Side-chain swaps in a nanobody against CcmA

The target is the cell shape determination protein CcmA from Erythrobacter.

Target sequence: MSNPERLPTNGEFSGMARGDVLVPAGADIEISGMIGGDVIVEAGAKAHISGMVRGKVIDLGGEVRVTGMTG

Starting nanobody and first parent (both chains are numbered sequentially): QVQLVESGGGSVQAGGSLRLSCAASGQTSSIDVYGWFRQAPGKEREGVAALRVDIDKGYYADSVKGRFTVSLDNAKNTVYLQMNSLKPEDTALYYCAAVDLGGDHITSTGEFKYWGQGTQVTVSA

Co-folded model of the target and the binder:
């Protein structure tokens, strides 16, 4: 199992990540770019997904809003 | 509909191991992700592990990574959580959860829809 990529903890990610990404507890991020794998959102994290996620968005107890495309 | 029943909880000393089981029944072929959540007294429920069924891939919260392993026995429709190197802070009521996320198109957020009633894990120092 490959480790999820680390994104900035706040602000906006408009780039491209090949694999899975983790949004850790305490993060407040908008993902407007492209994620090649899954997005895992920890409890205590906030994620707004406005870009494209090829995999699934797996919410482990965070705040997730999806306005883009997923899997 | 899907029904989930957890078992395998109990009391153990720190450093010990437990394996939780979650028997799934009903329309289980539609489930995309199984999850394990926990809730300690006075705290909000938090996810600790998830399994994406179609690719048999586990995901873990940082607090349990390297210590917990999620797996699925398709023949028995049973999801397991192997918990090693247990710590007192792992003490909680543990829930199995499941969700169908739909097809290849945008769906609502991956809110877990089906929940078990929980099994207690207590880790003493």
């Amino acid at each position: 199992m490959s480790n999820p990529e680390r994104l900035p903890t706040n602000g906006e990610f408009s780039g491209m990540a090949r694999g899975d990404v983790l949004v850790p507890a305490g993060a407040d991020i908008e993902i407007s770019g492209m994620i090649g794998g899954d997005v895992i959102v920890e409890a205590g994290a906030k994620a707004h997904i406005s870009g494209m996620v090829r995999g699934k968005v797996i919410d482990l107890g965070g705040e997730v809003r999806v306005t883009g495309m997923t899997g | 509909q899907v029904q989930l029943v957890e078992s395998g909880g109990g009391s153990v000393q720190a450093g010990g191991s437990l394996r939780l089981s979650c028997a799934a029944s009903g329309q289980t072929s539609s489930i995309d992700v199984y999850g394990w959540f926990r809730q300690a007294p006075g705290k909000e429920r938090e996810g600790v592990a998830a399994l994406r069924v179609d690719i048999d891939k586990g995901y873990y919260a940082d607090s349990v990574k390297g210590r917990f392993t999620v797996s699925l026995d398709n023949a028995k429709n049973t999801v397991y959580l192997q918990m090693n190197s247990l710590k007192p802070e792992d003490t909680a009521l543990y829930y199995c959860a499941a969700v169908d996320l739909g097809g290849d198109h945008i769906t609502s957020t991956g809110e877990f829809k089906y929940w078990g009633q929980g099994t207690q894990v207590t880790v003493s120092a």

All structures and binding outcomes here are computed predictions, and none comes from an experiment.

Mutant 1. What does D32W/T107L, in CDR1 and CDR3, do? Result: predicted affinity falls. In the parent, Asp32 grazes target Lys56 and Thr107 grazes target Thr70. The mutant has no reliable pose. Larger, greasier side chains may suit these polar neighbours poorly, but the swaps cannot be judged separately.

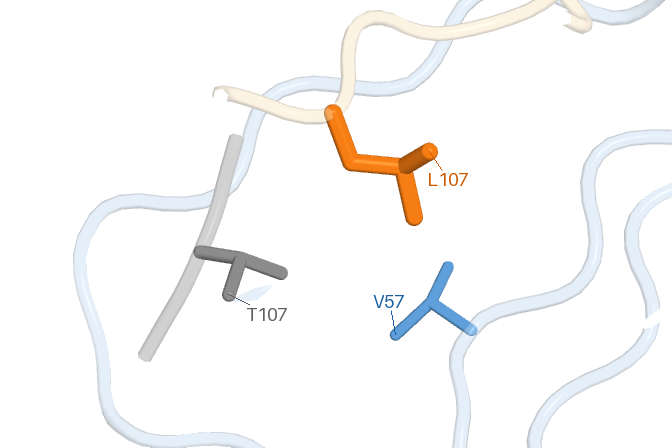
T107L laid onto the parent's pose near target Val57, with the old side chain gray, the new one orange and target residues blue. Dashes in these pictures mark polar contacts in a single prediction; some don't hold up in repeat predictions, and the text doesn't count them.

Mutant 2. How does Y59F in CDR2 fare? Result: the modelled interaction gets weaker. Tyr59 lies against target Asp20, Asp38, Ile40 and Ile58 and hydrogen-bonds to Asp38. Phenylalanine keeps the ring but lacks the hydroxyl, and the pose becomes uncertain, suggesting that this partly acidic patch needs a hydrogen-bond donor.

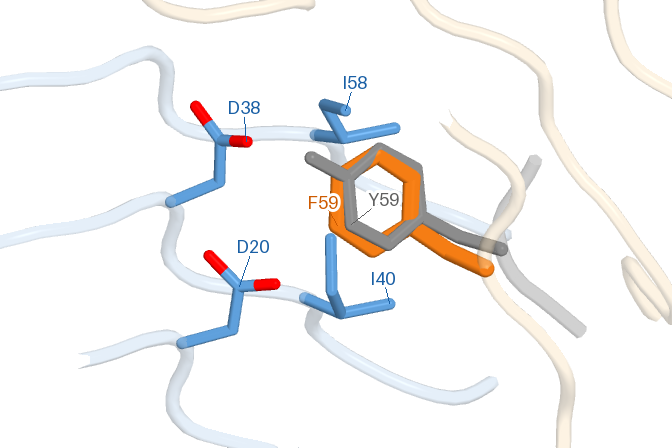
Y59F with target Asp20, Asp38, Ile40 and Ile58.

Mutant 3. What about R52L, also in CDR2? Result: the swap is expected to hurt. Arg52 forms a salt bridge with Asp38 on a target strand and rests against target Lys56. Leucine is shorter and uncharged, so losing the bridge probably explains why no dependable pose emerges.

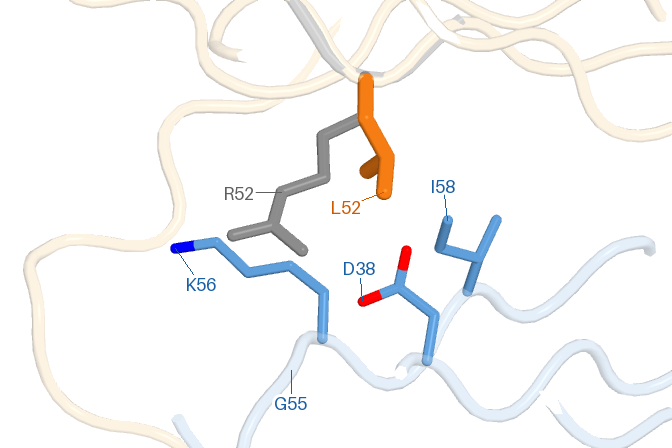
R52L on the parent's pose, with target Asp38, Gly55, Lys56 and Ile58.

Mutant 4. What follows from R52K/G58A in CDR2? Result: predicted affinity drops, and the placement is uncertain. Lysine keeps the charge but lacks arginine's forked guanidinium, which may pair better with target Asp38. The parent's Gly58 makes no lasting contact, though alanine could restrict the backbone there.

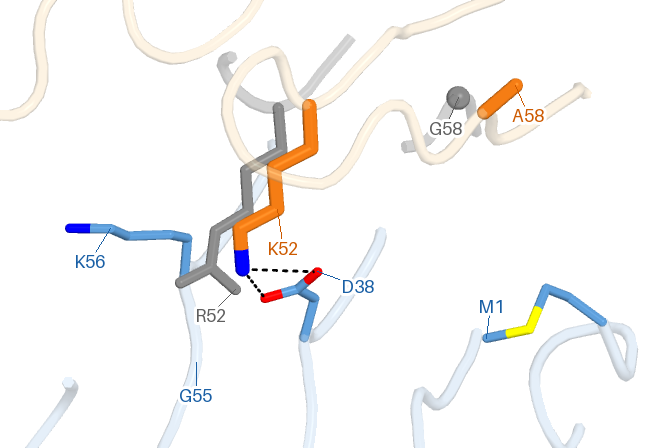
R52K/G58A with target Met1, Asp38, Gly55 and Lys56.

Mutant 5. Does R52Y/G110L, in CDR2 and CDR3, change binding? Result: the modelled interaction weakens, with no settled pose. Tyrosine cannot form a salt bridge with target Asp38. Leucine adds bulk where Gly110 only brushes target Val57 and Asp59. Either could be responsible.

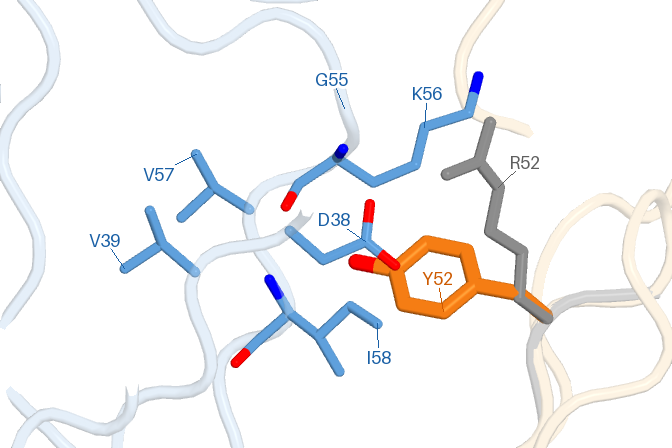
R52Y on the parent's pose, with target Asp38, Val39, Gly55, Lys56, Val57 and Ile58.

Mutant 6. How does R52K/T107S compare with the parent? Result: the pair is expected to hurt, and the pose is unreliable. Serine merely removes a methyl from a residue that hardly reaches target Thr70. Suspicion therefore falls on the binder's Lys52, shared with mutant 4, although it is never tested alone.

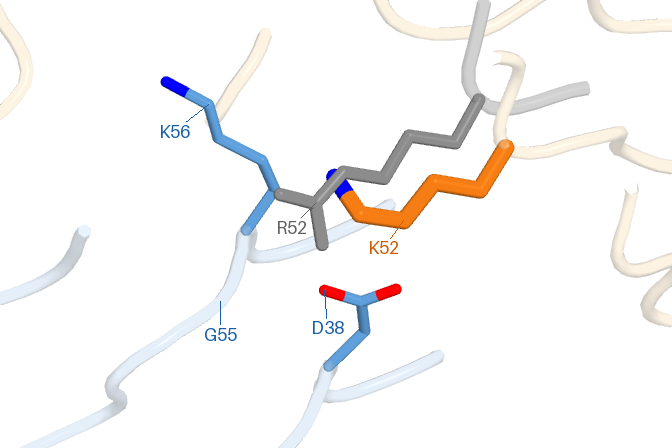
R52K with target Asp38, Gly55 and Lys56.

Mutant 7. What comes of G103W/H105Y/T107H in CDR3? Result: predicted affinity falls. In the parent, Gly103 skims target Gly71, Thr107 skims target Thr70, and His105 has no steady partner. The larger rings might crowd or reshape the loop, but without a trustworthy pose the cause stays open.

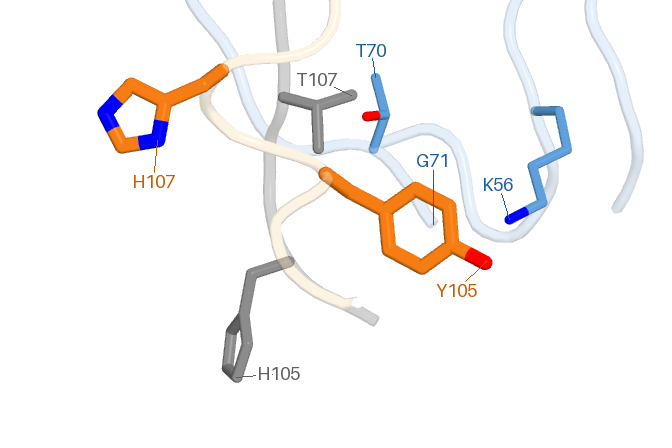
H105Y/T107H on the parent's pose, with target Lys56, Thr70 and Gly71.

Mutant 8. Where does A50Y/Y59F in CDR2 lead? Result: to a weaker modelled interaction and an uncertain pose. Ala50 lightly touches target Ile58 and Leu60, where a tyrosine may not fit. Y59F already hurts the prediction alone, however, so this says little about binder position 50.

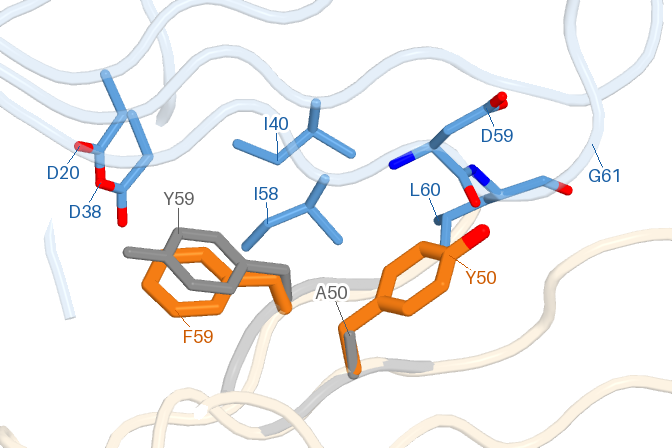
A50Y/Y59F on the parent's pose, with target Asp20, Asp38, Ile40, Ile58, Asp59, Leu60 and Gly61.

Mutant 9. What is the effect of A50N/R52Q/I106T? Result: these swaps are expected to hurt. Neutral glutamine gives up the salt bridge to target Asp38. The others put polar groups where Ala50 grazes target Ile58 and Leu60 and Ile106 grazes target Val66. All are plausible costs, and no clear pose distinguishes them.

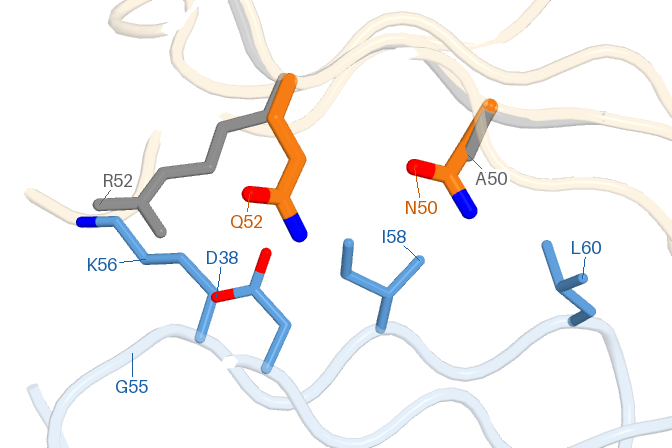
A50N/R52Q on the parent's pose, with target Asp38, Gly55, Lys56, Ile58 and Leu60.

Mutant 10. How does R52P/D104S perform? Result: predicted affinity declines, and the binder cannot be placed reliably. Proline removes the charge facing target Asp38 and constrains the CDR2 backbone. That seems likelier to matter than replacing Asp104, which only brushes target Thr70.

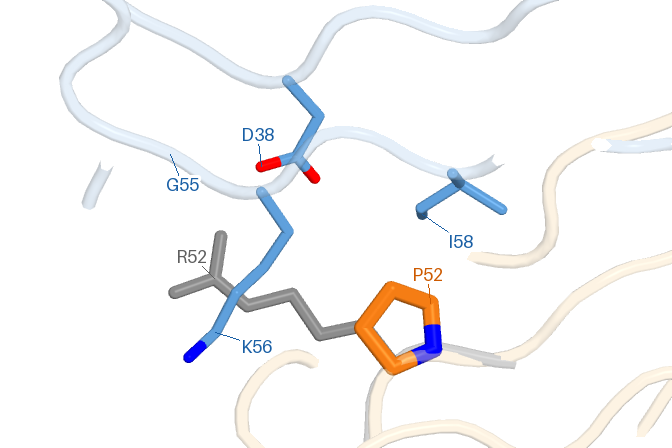
R52P on the parent's pose, with target Asp38, Gly55, Lys56 and Ile58.

Mutant 11. What does D104R in CDR3 do? Result: predicted affinity rises, and this mutant becomes the parent. Asp104 grazed target Thr70, while the longer arginine grazes Lys56, Thr70 and Gly71. The charge reversal creates no salt bridge, and these faint contacts do not explain the gain.

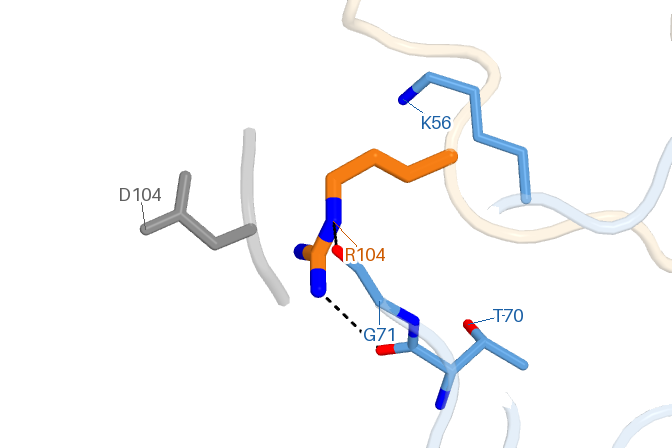
D104R, with the previous binder laid onto the new pose, beside target Lys56, Thr70 and Gly71.

Mutant 12. What happens with R52Y/Y59F/T109V? Result: the modelled interaction gets much weaker, with no reliable pose. The CDR2 swaps remove both Arg52's salt bridge and Tyr59's hydrogen bond to target Asp38, the likely source of the damage. In this parent, Thr109 in CDR3 only skims target Asp59.

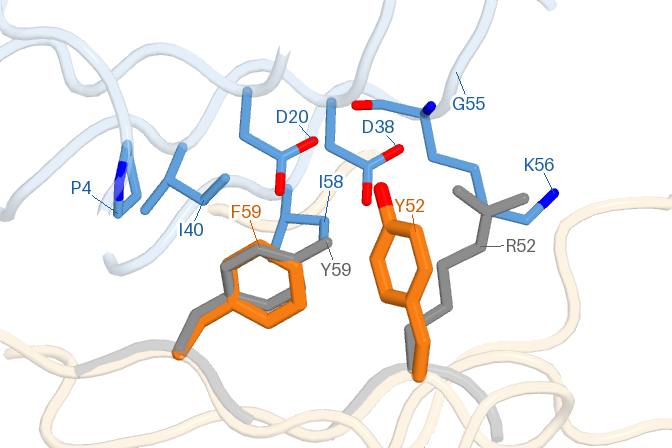
R52Y/Y59F on the parent's pose, with target Pro4, Asp20, Asp38, Ile40, Gly55, Lys56 and Ile58.

Mutant 13. How does Y59H/T109R fare? Result: predicted affinity rises sharply, and both swaps are carried forward. His59 keeps the hydrogen bond to target Asp38 and the packing on Asp20, Asp38 and Ile40, but no longer packs on Ile58. The binder's Arg52 stops packing on Asp38 while keeping its salt bridge. Arg109 just brushes target Asp59 and Val64. A compact polar ring may suit the acidic patch, and added positive charge may complement Asp59, but neither swap is isolated.

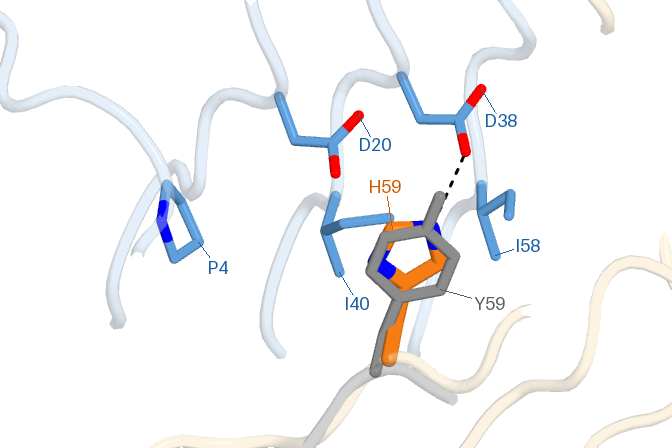
Y59H with target Pro4, Asp20, Asp38, Ile40 and Ile58.

Mutant 14. What about V53A/D56G/L101H, in CDR2 and CDR3? Result: the combination is expected to help and becomes the parent. Binder positions 53 and 56 have no steady contact before or after, and His101 gives up leucine's packing on target Lys56. The binder's Asp32 now packs against that lysine and forms a salt bridge with it, while the binder's Lys57 gains a bridge to target Asp38. The benefit may thus be indirect, and no single swap can claim it.

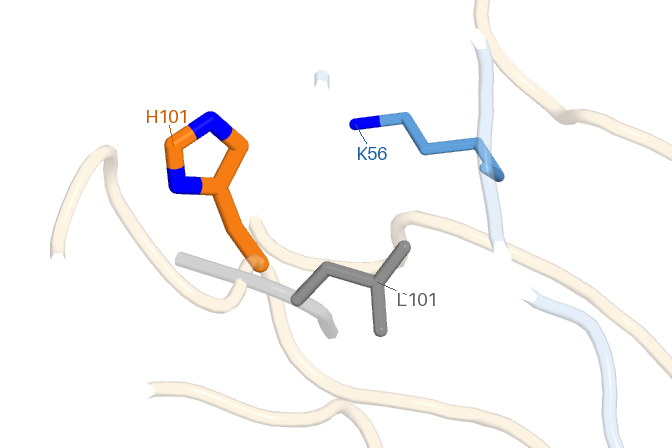
L101H with target Lys56.

Mutant 15. What does H59Y/I106L do? Result: predicted affinity falls steeply. The restored Tyr59 hydrogen-bonds to target Asp20 and Asp38 and packs on both, as well as on Ile40 and Ile58. Leu106 packs on target Met69, whereas isoleucine only grazed Val66. Despite these additions, the binder's Lys57 loses its salt bridge to Asp38, which may contribute to the drop. With mutant 13, this hints that histidine suits position 59 better, though both comparisons include a second swap.

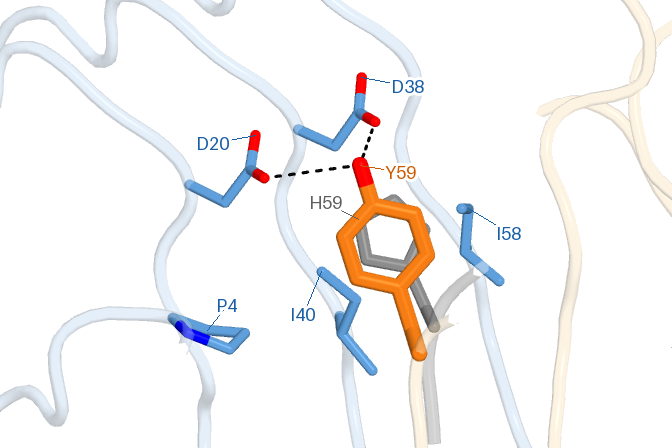
H59Y with target Pro4, Asp20, Asp38, Ile40 and Ile58.

Mutant 16. How does R52W/I106N compare with the parent? Result: the modelled interaction becomes far weaker, and the pose is uncertain. Bulky, neutral tryptophan cannot replace the salt bridge to target Asp38, consistent with the other swaps of Arg52. Asparagine also makes a light hydrophobic contact with target Val66 polar and may share the blame.

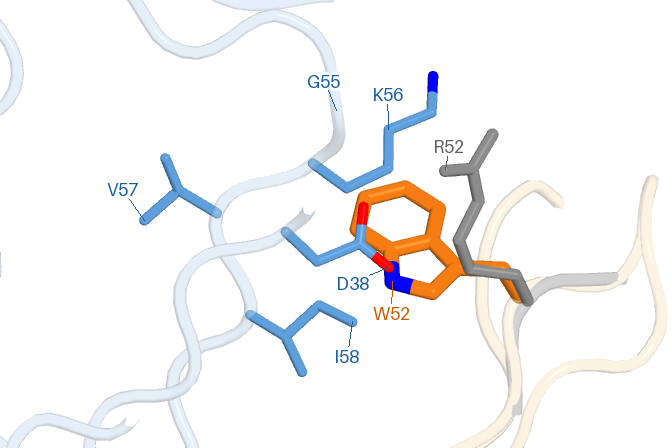
R52W on the parent's pose, with target Asp38, Gly55, Lys56, Val57 and Ile58.

The best design is mutant 14, carrying V53A/D56G/Y59H/L101H/D104R/T109R. It has a confidently modelled interface and much higher predicted affinity than the starting nanobody.

Final sequence: QVQLVESGGGSVQAGGSLRLSCAASGQTSSIDVYGWFRQAPGKEREGVAALRADIGKGHYADSVKGRFTVSLDNAKNTVYLQMNSLKPEDTALYYCAAVDHGGRHITSRGEFKYWGQGTQVTVSA

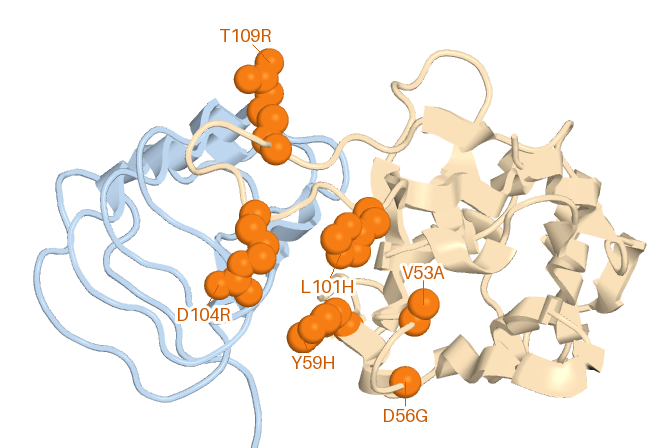
The final complex, with the target pale blue, the binder pale orange and side chains that differ from the start as orange spheres.

The predictions favor a binder that surrounds target Asp38 with positive charges and hydrogen-bond donors. Arg52 bridges to it, Lys57 bridges to it and to target Asp20, and His59 hydrogen-bonds to it while packing on target Ile40. The binder's acidic Asp32 complements target Lys56. Hydrophobic Val33 and Phe37 cover target Ile58 and Leu60, and the binder's Gly47 makes a backbone hydrogen bond with Leu60. The binder's Asp62 pairs with target Arg6 and has a backbone hydrogen bond with target Glu42, despite their like charges. These supporting contacts are mostly untested by swaps.

In CDR3, the predictions favor arginine at 104 and, less certainly, at 109, although neither makes a firm contact. They argue against replacing Arg52, even with lysine, and against a ring at 59 that cannot hydrogen-bond. Mutants that add bulky hydrophobic or aromatic groups at lightly touching positions also fare poorly, though always with several swaps at once.